Mutations at the interface of a nanobody designed against isochorismatase

The starting design is a nanobody (VHH) that sets its three CDR loops and part of its framework against an acidic patch of helix and loop on its target, a sequence from a bacterial isochorismatase of the enterobactin pathway. None of these binders was made or assayed, so all structures and binding effects are predictions.

Target sequence: MSEIPGTKEELRALIAEKLEIDPGEIADDDDLIEWGLNSVTTMGLAGRWRRAGLDVDAKTLVRNVTVNGWWALLAAA

Starting nanobody: QVQLQESGGGLVQAGGSLRLSCAASGNLFGLFSMGWYRQAPGKEREFVASIRWRGRTNYADSVKGRFTISRDNAKNTVYLQMNSLKPEDTAVYYCAVRRRLPYLGGSLKKYWGQGTQVTVSS

Predicted complex (target, then binder):
């Protein structure tokens, strides 16, 4: 079972969980790579979301590695 | 190893102000952020405020507009100016820093201070 975030706040919480930080610590336009988000985690999330039926891939996710950038992609799918 | 020295806690009446300080020393290579957390009796430790190496700040919603975080880079010291204090701000306040480790792919490691008590009476 995979869960696709339904709100930006759910996406922020998921990212914060992967980074082992408090969601309040990251701003919507923070570069998540600077926070330590790596390609393995990104590929894992992309795969999870694709298996849940979302048309998103890891290449798309690495272009705008911010909460805002990822939410725009998830909301448009 | 990173050492953190907090100061500035104490007892203050509601509506009052306090200024916390935290001086960082030791191995500060790769310093990414400095910040404050707090833990009230019977509650989990919660984020209060942080300031990143490049100066960007973030605050918990419960303290926005009342607390201000700042940093003196020359002294590796972070400050938390707390205004309009309320009894619910009563807690042990902990300083924390994050360093980017050059090993292990640039992972961030958090270091904690000993904490300083802030008590806000009605």
């Amino acid at each position: 079972m995979s869960e696709i975030p339904g709100t930006k706040e759910e996406l922020r919480a998921l990212i914060a969980e992967k980074l082992e930080i408090d969601p309040g610590e990251i701003a919507d336009d923070d570069d998540l790579i600077e926070w330590g988000l790596n390609s393995v985690t990104t590929m894992g999330l992309a795969g999870r979301w694709r298996r849940a039926g979302l048309d998103v891939d890891a290449k798309t996710l690495v272009r705008n590695v911010t909460v805002n950038g990822w939410w725009a992609l998830l909301a448009a799918a | 190893q990173v050492q953190l020295q907090e100061s500035g806690g104490g007892l203050v009446q509601a509506g009052g102000s306090l200024r916390l300080s935290c001086a960082a020393s030791g191995n500060l290579f790769g310093l990414f952020s400095m910040g404050w957390y707090r833990q009230a009796p019977g509650k989990e430790r919660e984020f209060v405020a942080s300031i990143r190496w490049r100066g960007r700040t973030n605050y918990a919603d419960s303290v926005k507009g009342r607390f201000t975080i700042s940093r003196d880079n020359a002294k590796n010291t972070v400050y938390l100016q707390m205004n309009s204090l309320k009894p619910e701000d009563t807690a042990v306040y902990y300083c924390a820093v994050r360093r980017r480790l050059p090993y292990l792919g640039g992972s961030l490691k958090k270091y904690w201070g000993q904490g300083t008590q802030v008590t806000v009476s009605s």

Numbering is sequential along each chain and follows no antibody scheme. In the binder's framework, Y37 hydrogen-bonds to target E25, and F47 lies against target D22, G24 and E25. Binder arginines supply salt bridges: R52 to target D30, R54 to E34, R56 to D29 and D30, and R98 to E25. Binder F32, R52, R98 and L108 gather around target W35, while binder N58 and R100 hydrogen-bond to the target backbone. Each variant is built on and compared with the incumbent, the best design so far, and all mutations are in the binder.

N58I replaces the CDR2 asparagine that hydrogen-bonds to the backbone of target E25. The mutation is predicted to strengthen binding and is carried forward. The isoleucine rests against target E25 and A27, binder R52 picks up a hydrogen bond to the E25 backbone, and binder R54 loses its salt bridge. The site probably benefits from added nonpolar contact while its backbone keeps a polar partner.

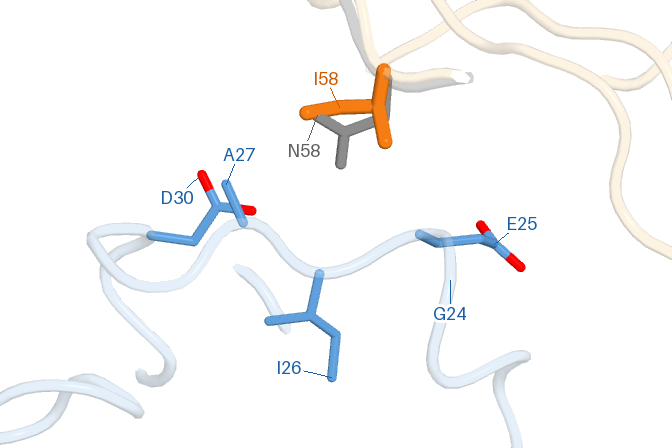
N58I beside target G24, E25, I26, A27 and D30, with the old side chain gray, the new one orange and target residues blue. In every panel, a dashed line is a polar contact in that particular model; the discussion ignores those that don't recur across predictions.

F32V, R56V and L108F together alter F32 in CDR1 and L108 in CDR3, both touching target W35, and the arginine paired with target D29 and D30. Predicted affinity falls sharply. The variant cannot be placed reliably on the target, so its contacts are unknown. A poorer fit around the tryptophan and the loss of charge may both contribute.

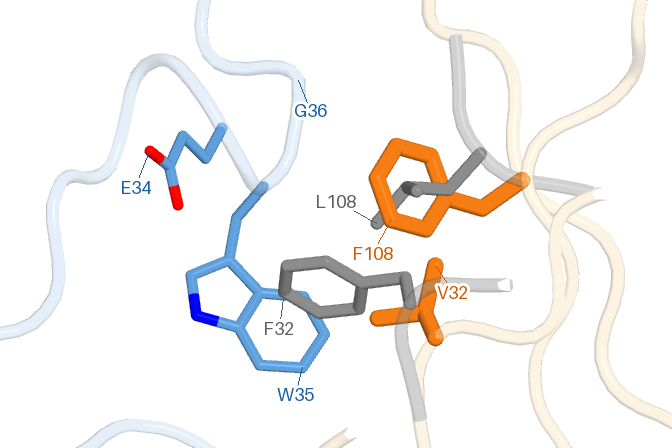
L108F and F32V with target E34, W35 and G36.

R52Y exchanges the CDR2 arginine that bridges to target D30, bonds to the E25 backbone and touches W35. The calculation disfavors it. Tyrosine still meets W35 and hydrogen-bonds to E25, but the nanobody shifts: binder F32 reaches target I21 and binder W53 reaches E34 and W35, while framework Y37 leaves E25 and F47 leaves D22. The new contacts apparently do not repay the lost salt bridge and framework grip.

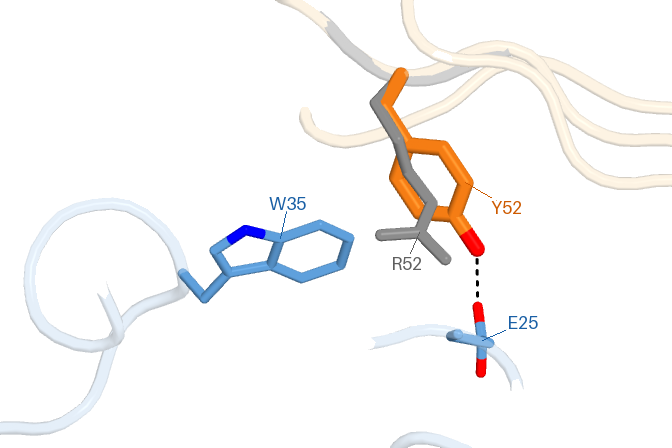
R52Y with target E25 and W35, the old binder superimposed on the new pose.

R99L changes a CDR3 arginine that has no consistent contact with the target. Predicted affinity is essentially unchanged, and the incumbent stays. Leucine finds no lasting partner either, suggesting that this side chain matters little to the interface.

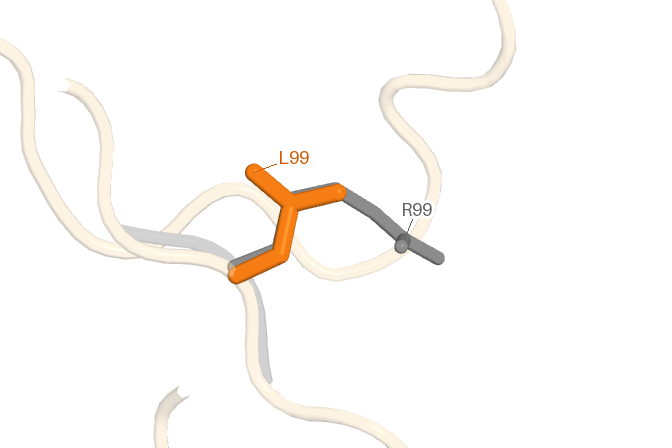
R99L, with no target residue near enough to draw.

R52G, I58L and R98S affect the binder's link to target D30, the isoleucine against E25 and A27, and the CDR3 arginine that pairs with E25 and flanks W35. The combination is predicted to weaken binding greatly, and no dependable bound arrangement emerges. Glycine and serine lack arginine's reach and charge, which plausibly matters more than the conservative change to leucine.

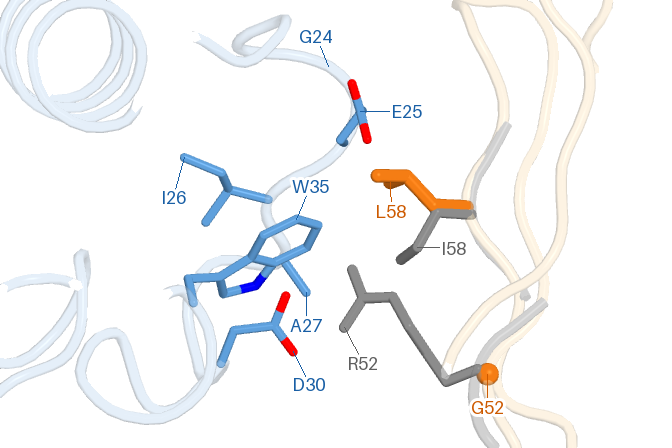
R52G and I58L overlaid on the incumbent's pose, with target G24, E25, I26, A27, D30 and W35.

In F32M, R52K and R98V, each original residue touches target W35, and the arginines also pair with target D30 and E25. Predicted affinity is much lower, with the binding geometry unresolved. Lysine keeps the charge at position 52 but lacks arginine's flat hydrogen-bonding head; its effect cannot be separated from losing the ring at 32 and the charge at 98.

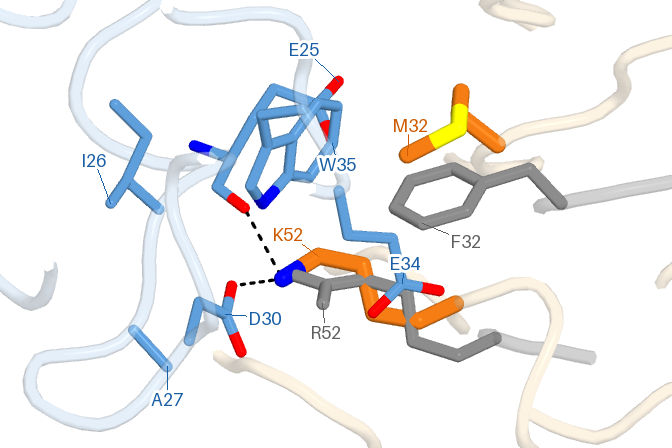
R52K and F32M near target E25, I26, A27, D30, E34 and W35.

R52V, R56I and R98Q replace arginines that between them engage target E25, D29 and D30. This variant is strongly disfavored by the calculation, which finds no convincing way to seat it. Glutamine can hydrogen-bond, but none of the replacements is charged, so attraction to the acidic patch is probably reduced.

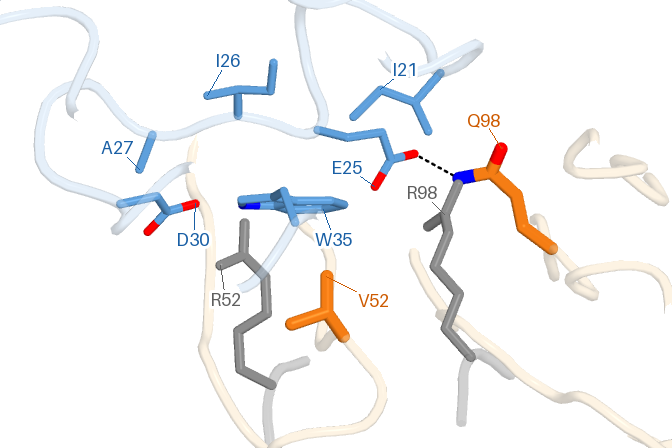
R52V and R98Q with target I21, E25, I26, A27, D30 and W35.

R52S, R56G and R98I change the same partners of target E25, D29 and D30. Predicted affinity drops steeply, and the new contacts cannot be assigned. That such different replacements fare alike points to the missing arginines as the cause, without singling one out.

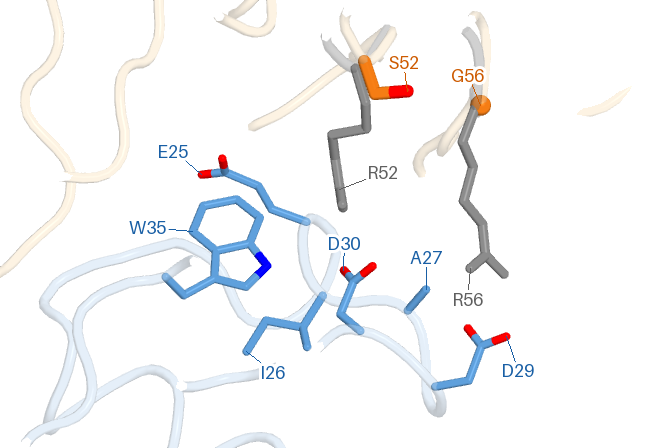
R52S and R56G placed on the incumbent's pose, beside target E25, I26, A27, D29, D30 and W35.

I58L, R98G and R100H alter the isoleucine beside target E25 and A27, the arginine at E25 and W35, and the arginine that touches E34 and bonds to its backbone. They are predicted to diminish binding severely, leaving the nanobody's position uncertain. Glycine has no side chain and histidine is mostly neutral, so the CDR2 arginines may be unable to compensate for a weakened CDR3.

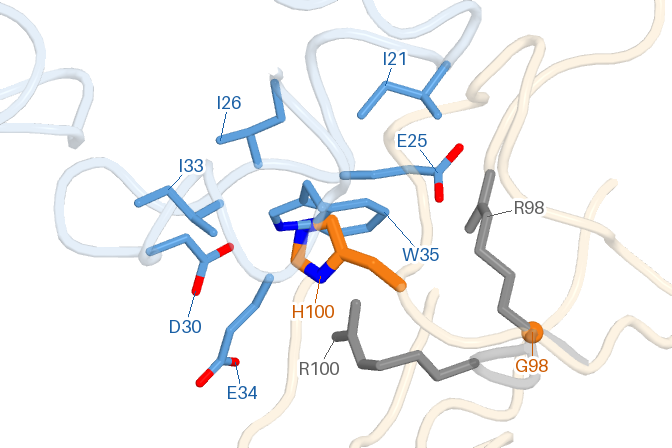
R100H and R98G overlaid on the incumbent's pose, with target I21, E25, I26, D30, I33, E34 and W35.

R56K, I58F and S107I change the arginine paired with target D29 and D30, the isoleucine at E25 and A27, and a CDR3 serine without a regular partner. Predicted affinity rises, and this variant becomes the incumbent. Binder F58 lies against target A27, which K56 only grazes, and I107 brushes target I33 and E34. Binder R100 trades its backbone hydrogen bond for a salt bridge with E34, and binder L108 now leans on E34 and forms a main-chain hydrogen bond with it, while R52 leaves W35. The closer hold on E34 may outweigh the salt bridges lost at 56, although no single mutation can be credited.

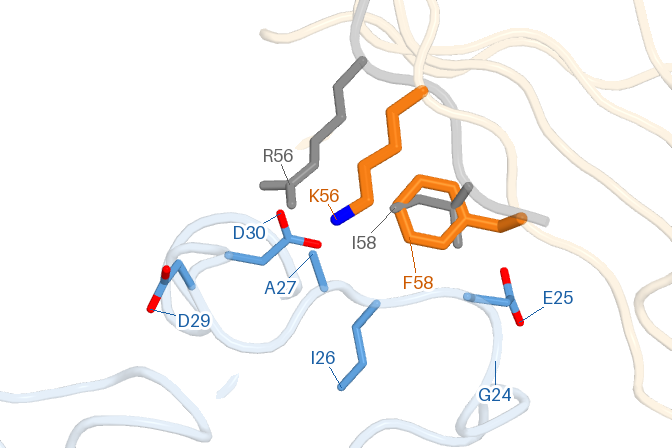
I58F and R56K with target G24, E25, I26, A27, D29 and D30.

W53R, R99L and G106P replace a tryptophan and an arginine with no persistent target contact, and a CDR3 glycine that skims target E34. The set is predicted to boost binding, and all three mutations enter the incumbent. Binder P106 settles against target I33 and binder I107 against target G36, whereas R53 and L99 remain unengaged. Proline may stiffen the loop while adding nonpolar contact. R99L alone made little difference earlier, but a longer-range effect of R53 cannot be excluded.

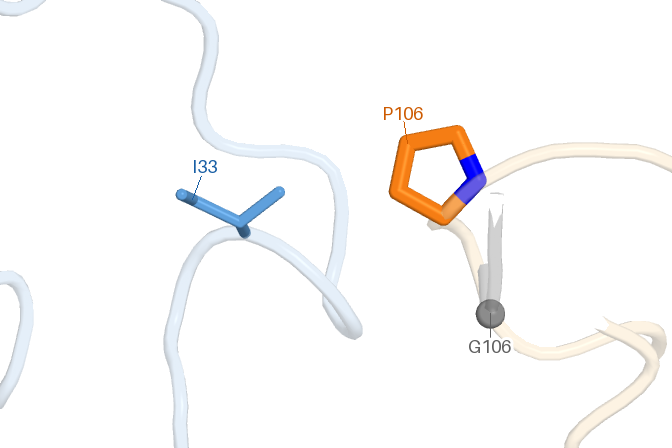
G106P beside target I33.

R52D substitutes aspartate for the arginine that holds target D30 and the E25 backbone. Predicted affinity is far lower, and no trustworthy complex results. A short, negative side chain would forfeit the salt bridge and probably repel the nearby carboxylates. Together with R52Y, this argues for a long, positive side chain here.

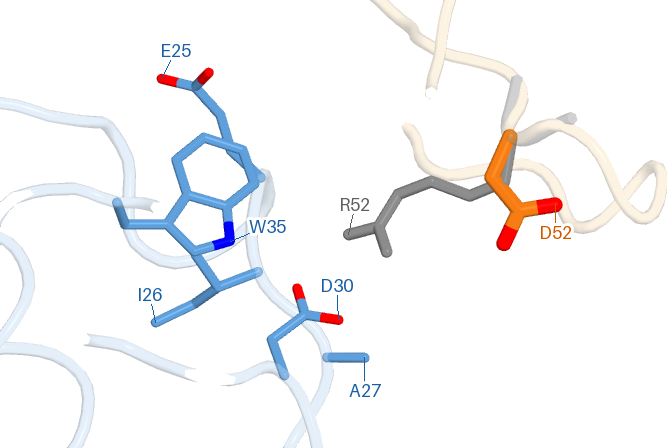
R52D placed on the incumbent's pose, with target E25, I26, A27, D30 and W35.

F58N, R98L and I107P change the ring against target A27, the arginine at E25 and W35, and the isoleucine against G36. The calculation disfavors them by a wide margin. Binder N58 still touches A27 and bonds to the target backbone at G24 and E25, L98 keeps only W35, and P107 grazes target L19 and E20. Binder Y37, R52 and K56 gain contacts with target D22, W35 and D29, respectively, but R100 releases E34 and P106 releases I33. The gains seem unable to offset losing the CDR3 salt bridges.

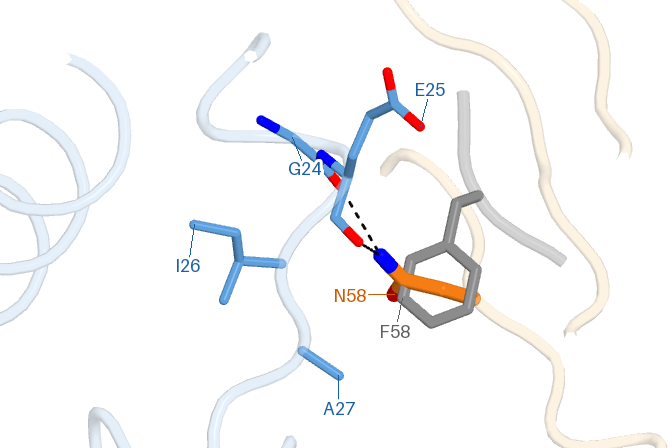
F58N with target G24, E25, I26 and A27.

R100L replaces the arginine that lies along target E34 and forms a salt bridge with it. This mutation is predicted to weaken binding substantially. Leucine makes only glancing contact with E34, although binder F58 gains contact with target E25. The likely cause is that a shorter, uncharged side chain cannot pair with the glutamate.

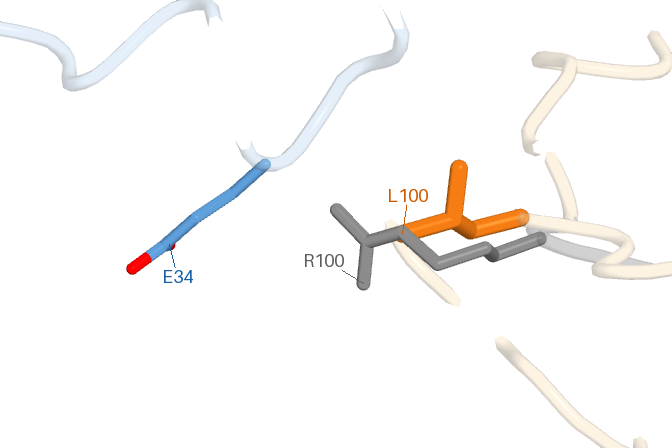
R100L and target E34, the old binder superimposed on the new pose.

F32K, K56I and P106H alter the ring against target W35, the lysine grazing A27 and the proline against I33. Predicted affinity falls a long way, and the interface cannot be modelled with confidence. Loss of aromatic contact, less charge in CDR2 and a more flexible CDR3 are all possible contributors.

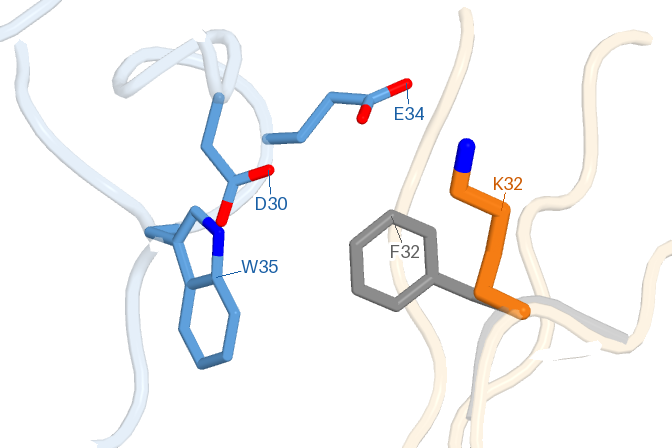
F32K overlaid on the incumbent's pose, near target D30, E34 and W35.

F32I changes only the phenylalanine that rests on target W35. It is predicted to diminish binding greatly, with no well-defined placement of the nanobody. Since isoleucine is also hydrophobic, the position appears to depend on the size or flat aromatic face of phenylalanine, consistent with the combinations that carried valine, methionine or lysine here.

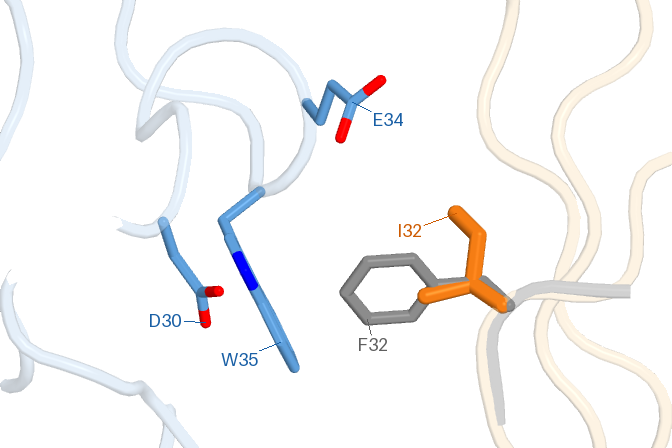
F32I placed on the incumbent's pose, with target D30, E34 and W35.

The best design overall carries W53R, R56K, N58F (by way of isoleucine), R99L, G106P and S107I. The calculation strongly favors it over the starting nanobody, and its interface is predicted with confidence.

Final nanobody: QVQLQESGGGLVQAGGSLRLSCAASGNLFGLFSMGWYRQAPGKEREFVASIRRRGKTFYADSVKGRFTISRDNAKNTVYLQMNSLKPEDTAVYYCAVRLRLPYLGPILKKYWGQGTQVTVSS

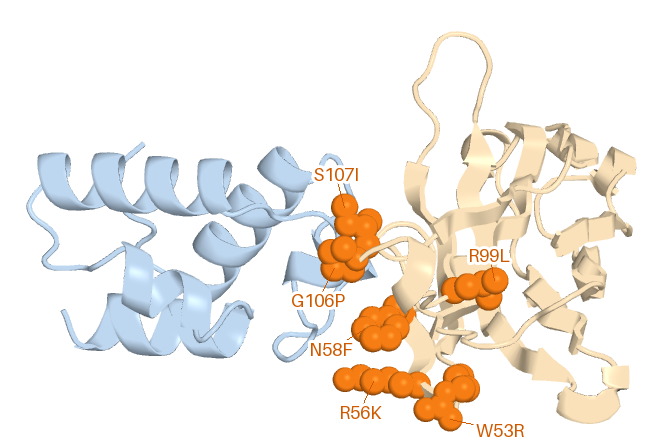
The final complex, with the target pale blue, the binder pale orange and side chains that differ from the start as orange spheres.

For this target, the predictions favor a binder that pairs arginines with the acidic patch and surrounds the tryptophan. Binder R52 pairs with target D30, R100 with E34 and R98 with E25, while binder F32, R98 and L108 meet target W35. Single mutations support arginine at 52 and 100 and phenylalanine at 32; the case for R98 rests on combinations. Framework Y37 and F47 lie against target E25 but were never varied.

Around this core, the predictions favor a hydrophobic residue at binder position 58, facing target A27, and, on evidence from combinations, proline at 106 and isoleucine at 107, facing target I33 and G36. Placement of charge seems to matter more than its amount, since position 99 accepts leucine and the best design does without salt bridges at 56. The changes to avoid are an acidic or neutral residue at 52, loss of the positive charge at 98 or 100, and a nonaromatic side chain at 32.